The target is a CMP/dCMP-type deaminase domain-containing protein from Pneumocystis.

Target sequence: MNQQTDEYFMKEAIKEANKCTPTKKAFCVGAVIVKNGKIESRGFSRELPNNTHAEECALMKLPDIKIAISAEMYTTMEPCSIRLSGKLPCVNRIIYSGIKRVVFGVKEPNTFVKCTGMSTLRKHGIEVKFIQKMEKECLNIAQQGHS

Starting minibinder: DISKERLEEFVDFIMFLLELIRKKGLSEKEAIKYFKATSRRIFSNPDEIKQLYEWSVDEIKEKLKKYGKEDDGEYAKEQLELLEKLLEEVAKAQ

In silico complex, binder last:
Amino acid sequence: MNQQTDEYFMKEAIKEANKCTPTKKAFCVGAVIVKNGKIESRGFSRELPNNTHAEECALMKLPDIKIAISAEMYTTMEPCSIRLSGKLPCVNRIIYSGIKRVVFGVKEPNTFVKCTGMSTLRKHGIEVKFIQKMEKECLNIAQQGHS
Amino acid sequence: DISKERLEEFVDFIMFLLELIRKKGLSEKEAIKYFKATSRRIFSNPDEIKQLYEWSVDEIKEKLKKYGKEDDGEYAKEQLELLEKLLEEVAKAQ
Repeated sequence: MNQQTDEYFMKEAIKEANKCTPTKKAFCVGAVIVKNGKIESRGFSRELPNNTHAEECALMKLPDIKIAISAEMYTTMEPCSIRLSGKLPCVNRIIYSGIKRVVFGVKEPNTFVKCTGMSTLRKHGIEVKFIQKMEKECLNIAQQGHS
Repeated sequence: DISKERLEEFVDFIMFLLELIRKKGLSEKEAIKYFKATSRRIFSNPDEIKQLYEWSVDEIKEKLKKYGKEDDGEYAKEQLELLEKLLEEVAKAQ
């Protein structure tokens, strides 16, 4: 039951990722926020100004931010836990927003910096699921524009 | 016992919350409701929140001044007044 529902919402996040303008220096990521089986917002990489991540965009686009409390997030790529340039990482934004469950399609393909997004989310009591069967599709979309 | 990591988490949470309130245009009532709901998931109780604020208020002030550096600290003052009101409301909610 939850697997088929999770795959449906991951496909919706993939549709968002396909809206990204591909670039060599960044991933194309899509996210949707779901509450009570309904998509409440959608976001994709760089949709909003200042190089925003898909997760941040989805949170900012909620019609009422209180919807995020105990909501579920579907994102095509594991949220980043690295704090660069003083910006709050997406993992922290997810935690502080009140999201209770995160489903992602591909682990961040970075061999230089170990991403701890999944473990950090779990440490704060957030349920995390990796949909391995959709990994190739999510990765191909994320790397659009990469040579 | 308050760790350095816990203080950093609190400061990050507060900065996120204040940024969100401003960007989403939350009313004071909406902000209070949201703060109560989210802080309960992250912090143990109002006493912990009070301690974390007491230990971090100077750092929060400095970060807020960076956001409003052209307005002689008016932004920071307004945001701190809102924050202290939010903290008072959490204290009542125990």

Every structure here is a prediction, and each effect on binding comes from a computed interface score rather than an experiment.

The first design, E9H, outperforms the starting binder in silico and becomes the working design. E9, on the binder's first helix, lies against the target's Y96, making a backbone hydrogen bond there, and also bonds to the target's H124. Histidine keeps the backbone bond and exchanges the H124 link for hydrogen bonds to the target's N92 and Y96. A polar ring may suit this partly aromatic site better than a carboxylate.

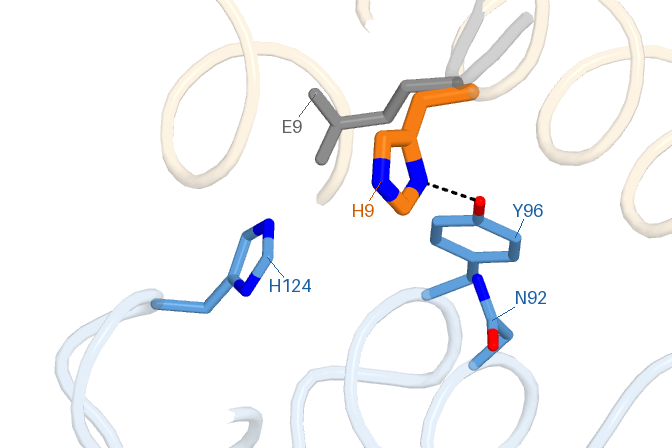
E9H with the target's N92, Y96 and H124, showing the old side chain in gray, the new one in orange and target residues in blue. These views use one predicted model apiece and draw its polar contacts as dashes; only those that persist from model to model count as bonds in the text.

F16V scores about level with the working design and is not kept. F16, further along the first helix, spans the target's L88, R93, Y96 and S97. The smaller valine holds on to R93 and Y96 and picks up N92, while the binder's E19 moves against L88. That rearrangement may make up for the missing ring.

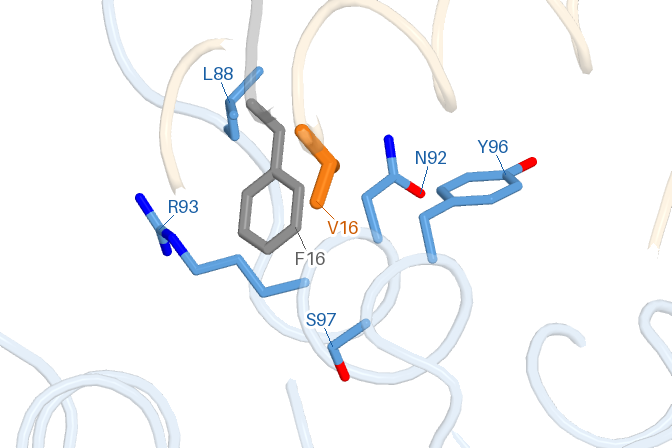
F16V with the target's L88, N92, R93, Y96 and S97.

Together, M15Q, K23R and D58E give a design that is superior by the score, and all three are carried forward. On the first helix, Q15 touches the target's L88, where methionine had no lasting contact. R23 still rests on the target's M60, as lysine did, and adds a salt bridge to E56, despite approaching the positive R93. The binder's H9 also trades the target's N92 for H124. Position 58, on the third helix, stays out of contact. The salt bridge is a plausible contributor, but no edit can be credited alone.

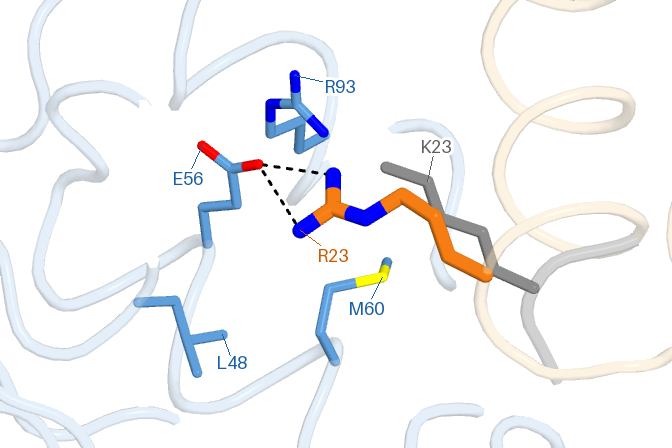
K23R with the target's L48, E56, M60 and R93.

The combination of D12N, E19K and Y34R underperforms badly in silico and is dropped. The binder can no longer be placed reliably, so only the old contacts offer clues. D12 paired with the target's R83 and E19 with its R93; one edit removes the negative charge and the other reverses it. Y34, on the second helix, covered the target's I65, K66, I69 and S97, a largely nonpolar patch that probably suits arginine less well. Any or all could be responsible.

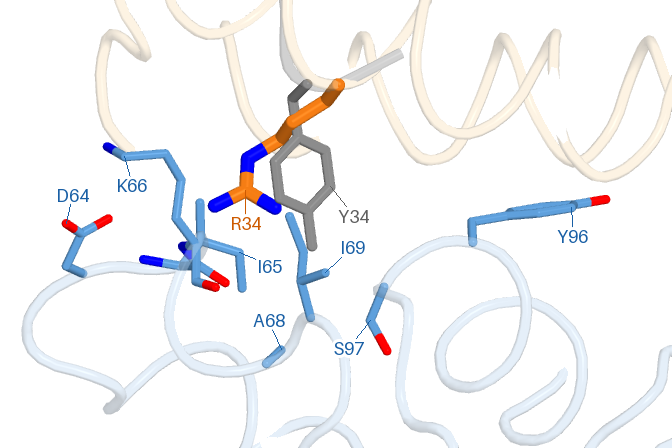
Y34R, laid onto the earlier design's pose, with the target's D64, I65, K66, A68, I69, Y96 and S97.

With H9F the score is essentially unchanged, and histidine stays. Phenylalanine cannot make histidine's side-chain hydrogen bonds to the target's Y96 and H124, but it nestles among N92, I95, Y96 and H124 and preserves the backbone bond. Extra nonpolar contact seems to offset the polar loss, suggesting that either ring fits here.

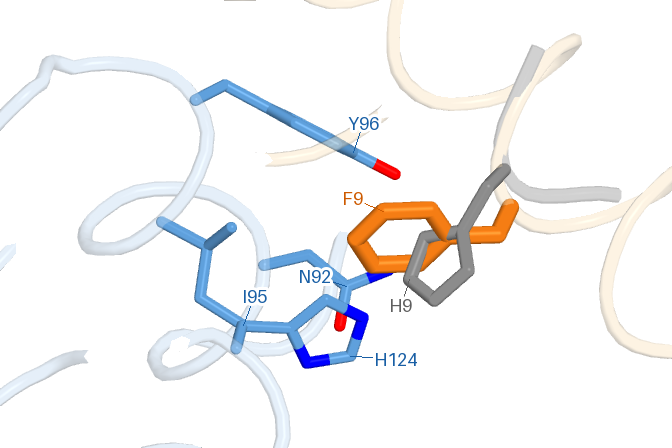
H9F with the target's N92, I95, Y96 and H124.

D71H outperforms the working design in silico and takes its place. Neither residue at this third-helix position makes a persistent contact with the target. Elsewhere, the binder's Y34 gains a hydrogen bond to the backbone of the target's I65, and the binder's I42 shifts from I95 to H124, which R41 leaves. The effect is presumably indirect, and these shifts do not establish its cause.

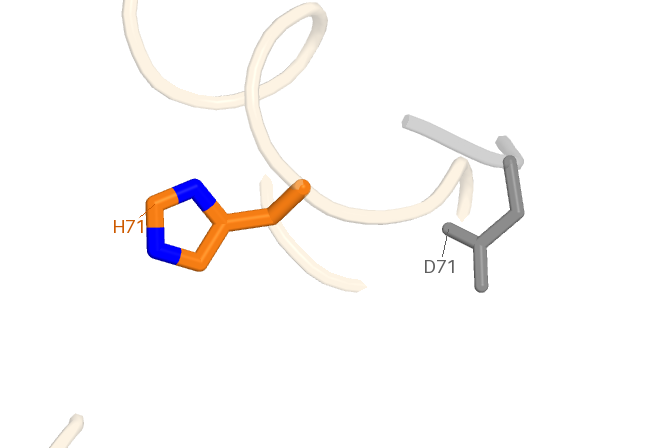
D71H, with the old binder laid onto the new pose and no target residue close enough to draw.

F13S is inferior by the score, so phenylalanine remains. Both side chains touch the target's Y96 from the first helix, but serine offers far less surface. The binder's Y34, T38 and R41 also lose hydrogen bonds to the target's backbone at I65, Y96 and I95, respectively. The phenyl ring may therefore help seat the second helix as well as cover Y96.

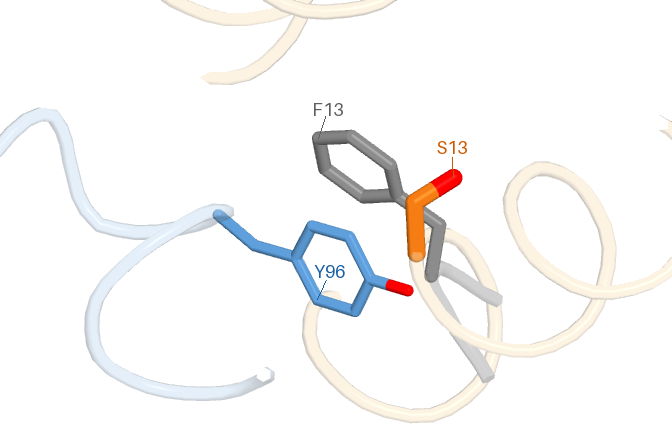
F13S with the target's Y96.

A design carrying I14V, I42V and D72S underperforms in silico and is set aside. Of these positions only 42, on the second helix, meets the target. Isoleucine reaches its Y96 and H124, whereas the shorter valine reaches just Y96, and the binder's R41 takes up contact with H124. The shortening may matter, but so may effects on the binder's own fold from position 14 in the first helix or 72 in a loop.

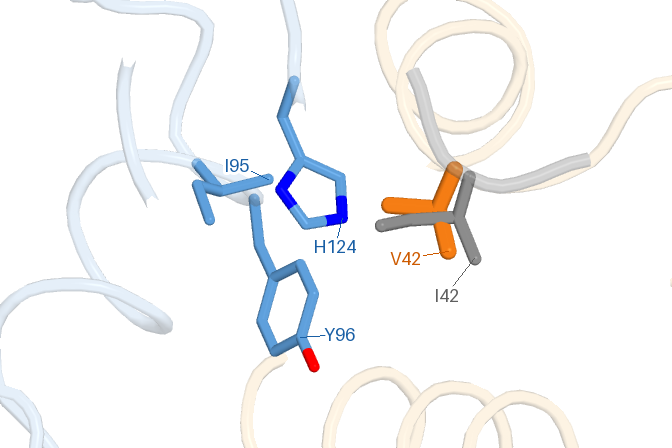
I42V with the target's I95, Y96 and H124.

K24M proves far inferior by the score and is discarded. From the end of the first helix, K24 lies over the target's M60 and hydrogen bonds to the backbone of M60 and L62. Methionine touches M60 and I65 but has no amino group to offer those carbonyls. The binder's Y34 and R41 also lose bonds to the target's backbone. Lysine appears to be a polar anchor that added hydrophobic contact cannot replace.

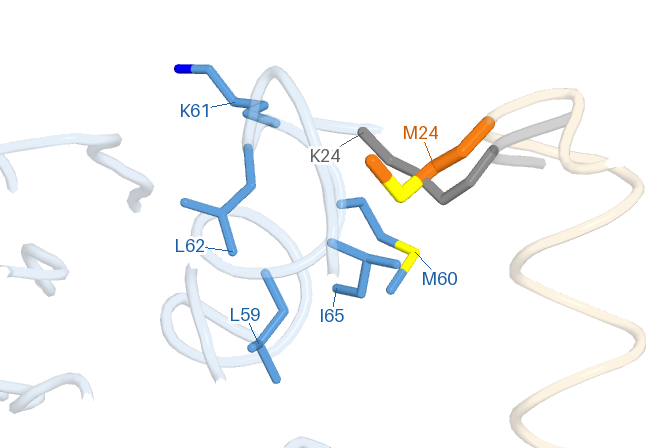
K24M with the target's L59, M60, K61, L62 and I65.

For D12W, the result is inferior by the score, and the working design keeps aspartate. D12, on the first helix, forms a salt bridge with the target's R83 and a hydrogen bond with N92, while touching L88 and Y96. Tryptophan spreads over K87, L88, P89 and Y96 but gives up both polar links, which are apparently worth more than the broader coverage.

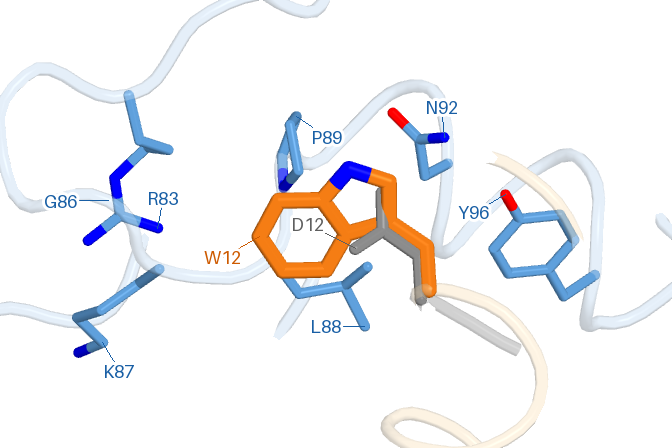
D12W with the target's R83, G86, K87, L88, P89, N92 and Y96.

F13H, E19A and R41K together underperform by a wide margin in silico, and none is retained. No dependable binding mode emerges. Histidine makes the ring that faced the target's Y96 more polar, and alanine cannot form E19's salt bridge to the target's R93. On the second helix, R41 bonded to the target's backbone at I95, G98 and I99, a network that lysine would struggle to reproduce without arginine's broad guanidinium group. The individual costs cannot be separated.

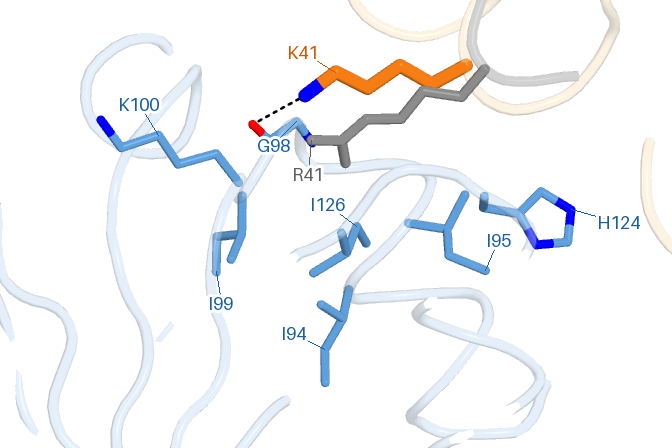
R41K with the target's I94, I95, G98, I99, K100, H124 and I126.

The design with E5R, F16L and L20E, all on the first helix, is greatly inferior by the score and is abandoned. Its position on the target is too uncertain to read new contacts. Arginine puts a positive charge where E5 paired with the target's K123, and glutamate puts a negative one where L20 met the target's hydrophobic I65. Since valine was tolerated at position 16, these charge changes look more suspect than F16L, although that is untested.

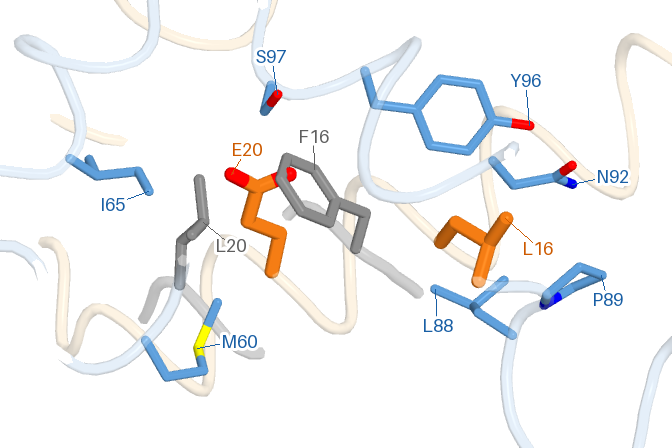
F16L and L20E, laid onto the earlier design's pose, with the target's M60, I65, L88, P89, N92, Y96 and S97.

Combining E5K, F13Y and K24L yields a design that underperforms in silico, leaving the working design in place. K5 loses the salt bridge to the target's K123. Y13 keeps its contact with the target's Y96 and adds a hydrogen bond to that residue's backbone. L24, like methionine before it, touches the target's M60 and I65 but lacks lysine's backbone bonds. This fits a need for lysine at 24, though the edits' shares remain unknown.

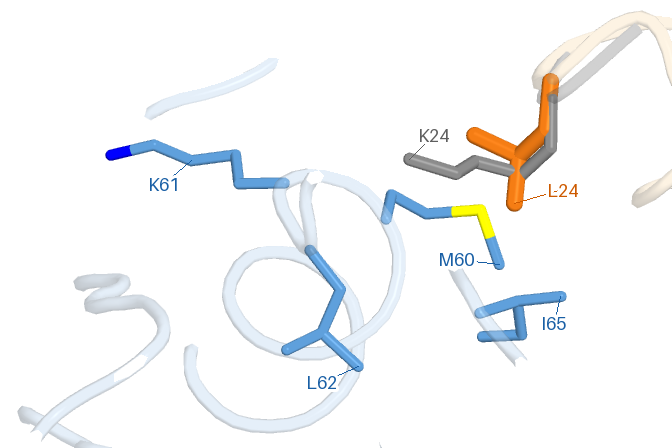
K24L with the target's M60, K61, L62 and I65.

S39R comes out inferior by the score and is not adopted. Neither serine nor arginine engages the target consistently from this spot on the second helix. The binder's Y34 loses its bond to the backbone of the target's I65, while K24 and I42 gain contact with the target's I65 and I95. These mixed shifts give no clear explanation.

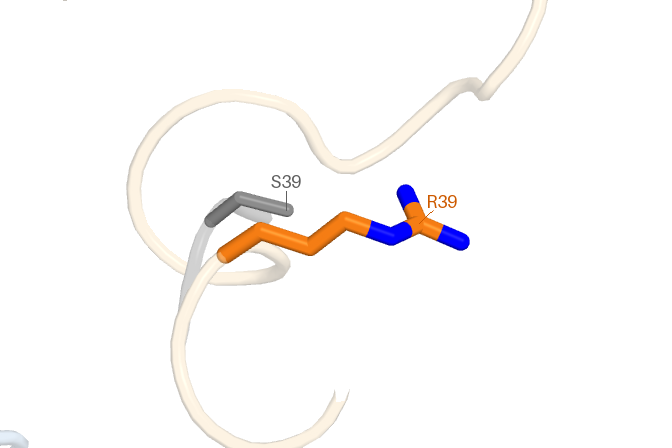
S39R, with no target residue close enough to draw.

The edit E70Q underperforms in silico, so glutamate stays. E70, on the third helix, only grazes the target's G86, and glutamine makes no regular contact. The binder's I42 also slips from the target's H124 to I95. Losing a negative charge near the target's basic R83 and K87 could matter, but the contacts do not demonstrate it.

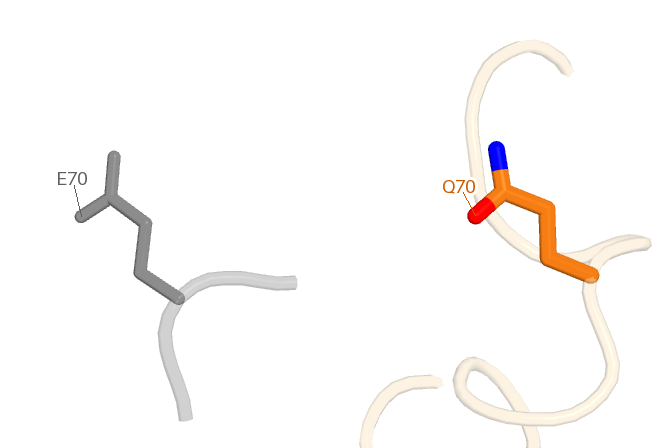
E70Q, with the old binder laid onto the new pose and no target residue close enough to draw.

By the score, Y34H is inferior to the working design and is not carried forward. Tyrosine stretches across the target's I65, K66, I69 and S97, bonding to the backbone of I65 and S97. Histidine retains I69 and S97 and finds the backbone of Y96, but loses I65 and K66 altogether. The smaller, more polar ring seems too short to cover this patch.

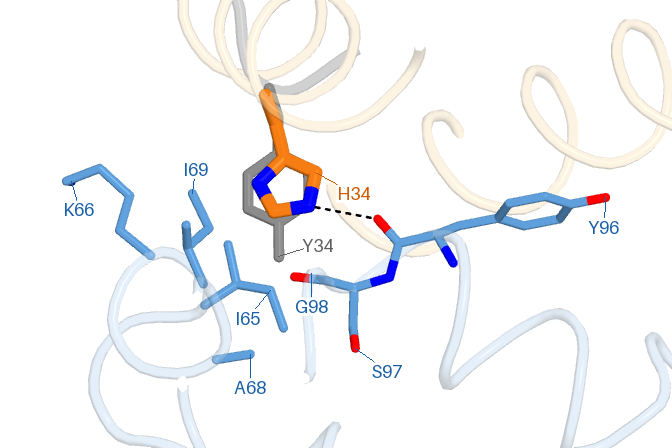
Y34H with the target's I65, K66, A68, I69, Y96, S97 and G98.

The best design overall carries E9H, M15Q, K23R, D58E and D71H. It far outperforms the starting binder in silico, and its interface is predicted with confidence.

Final sequence: DISKERLEHFVDFIQFLLELIRRKGLSEKEAIKYFKATSRRIFSNPDEIKQLYEWSVEEIKEKLKKYGKEHDGEYAKEQLELLEKLLEEVAKAQ

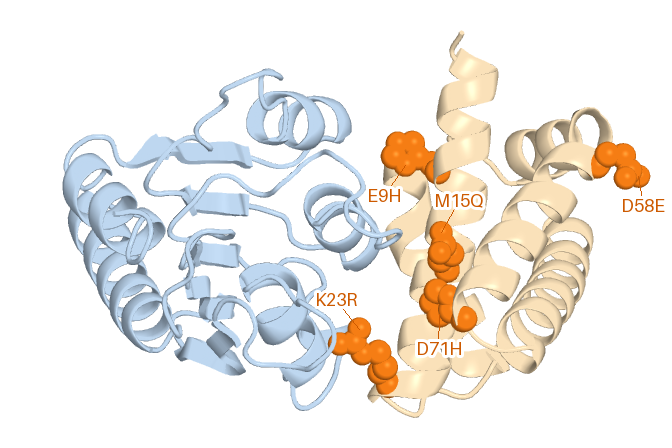
The final complex, with the target in pale blue, the binder in pale orange and side chains that differ from the start as orange spheres.

The predictions favor a binder whose first two helices surround the target's Y96 and extend over its M60, I65 and I69. On the binder, that means a ring at 9, histidine or phenylalanine, a large side chain such as phenylalanine at 13, and tyrosine at 34. Position 16 accepts phenylalanine or valine. Polar anchors look just as important, particularly aspartate at 12 for the target's R83 and N92, and lysine at 24 for the backbone of its M60 and L62.

With less certainty, because they were only changed in groups, the predictions favor the binder's E5 and E19 opposite the target's K123 and R93, R23 opposite E56, and R41 against the backbone around G98. The same caution applies to Q15 and the hydrophobic L20 and I42. Away from the main interface, the binder's H71, E70 and S39 are preferred over the alternatives tried, for unclear reasons. What the modelled interface argues against is trading polar anchors for hydrophobic bulk, shrinking the rings at 13 and 34, and probably placing positive charge opposite the target's basic residues.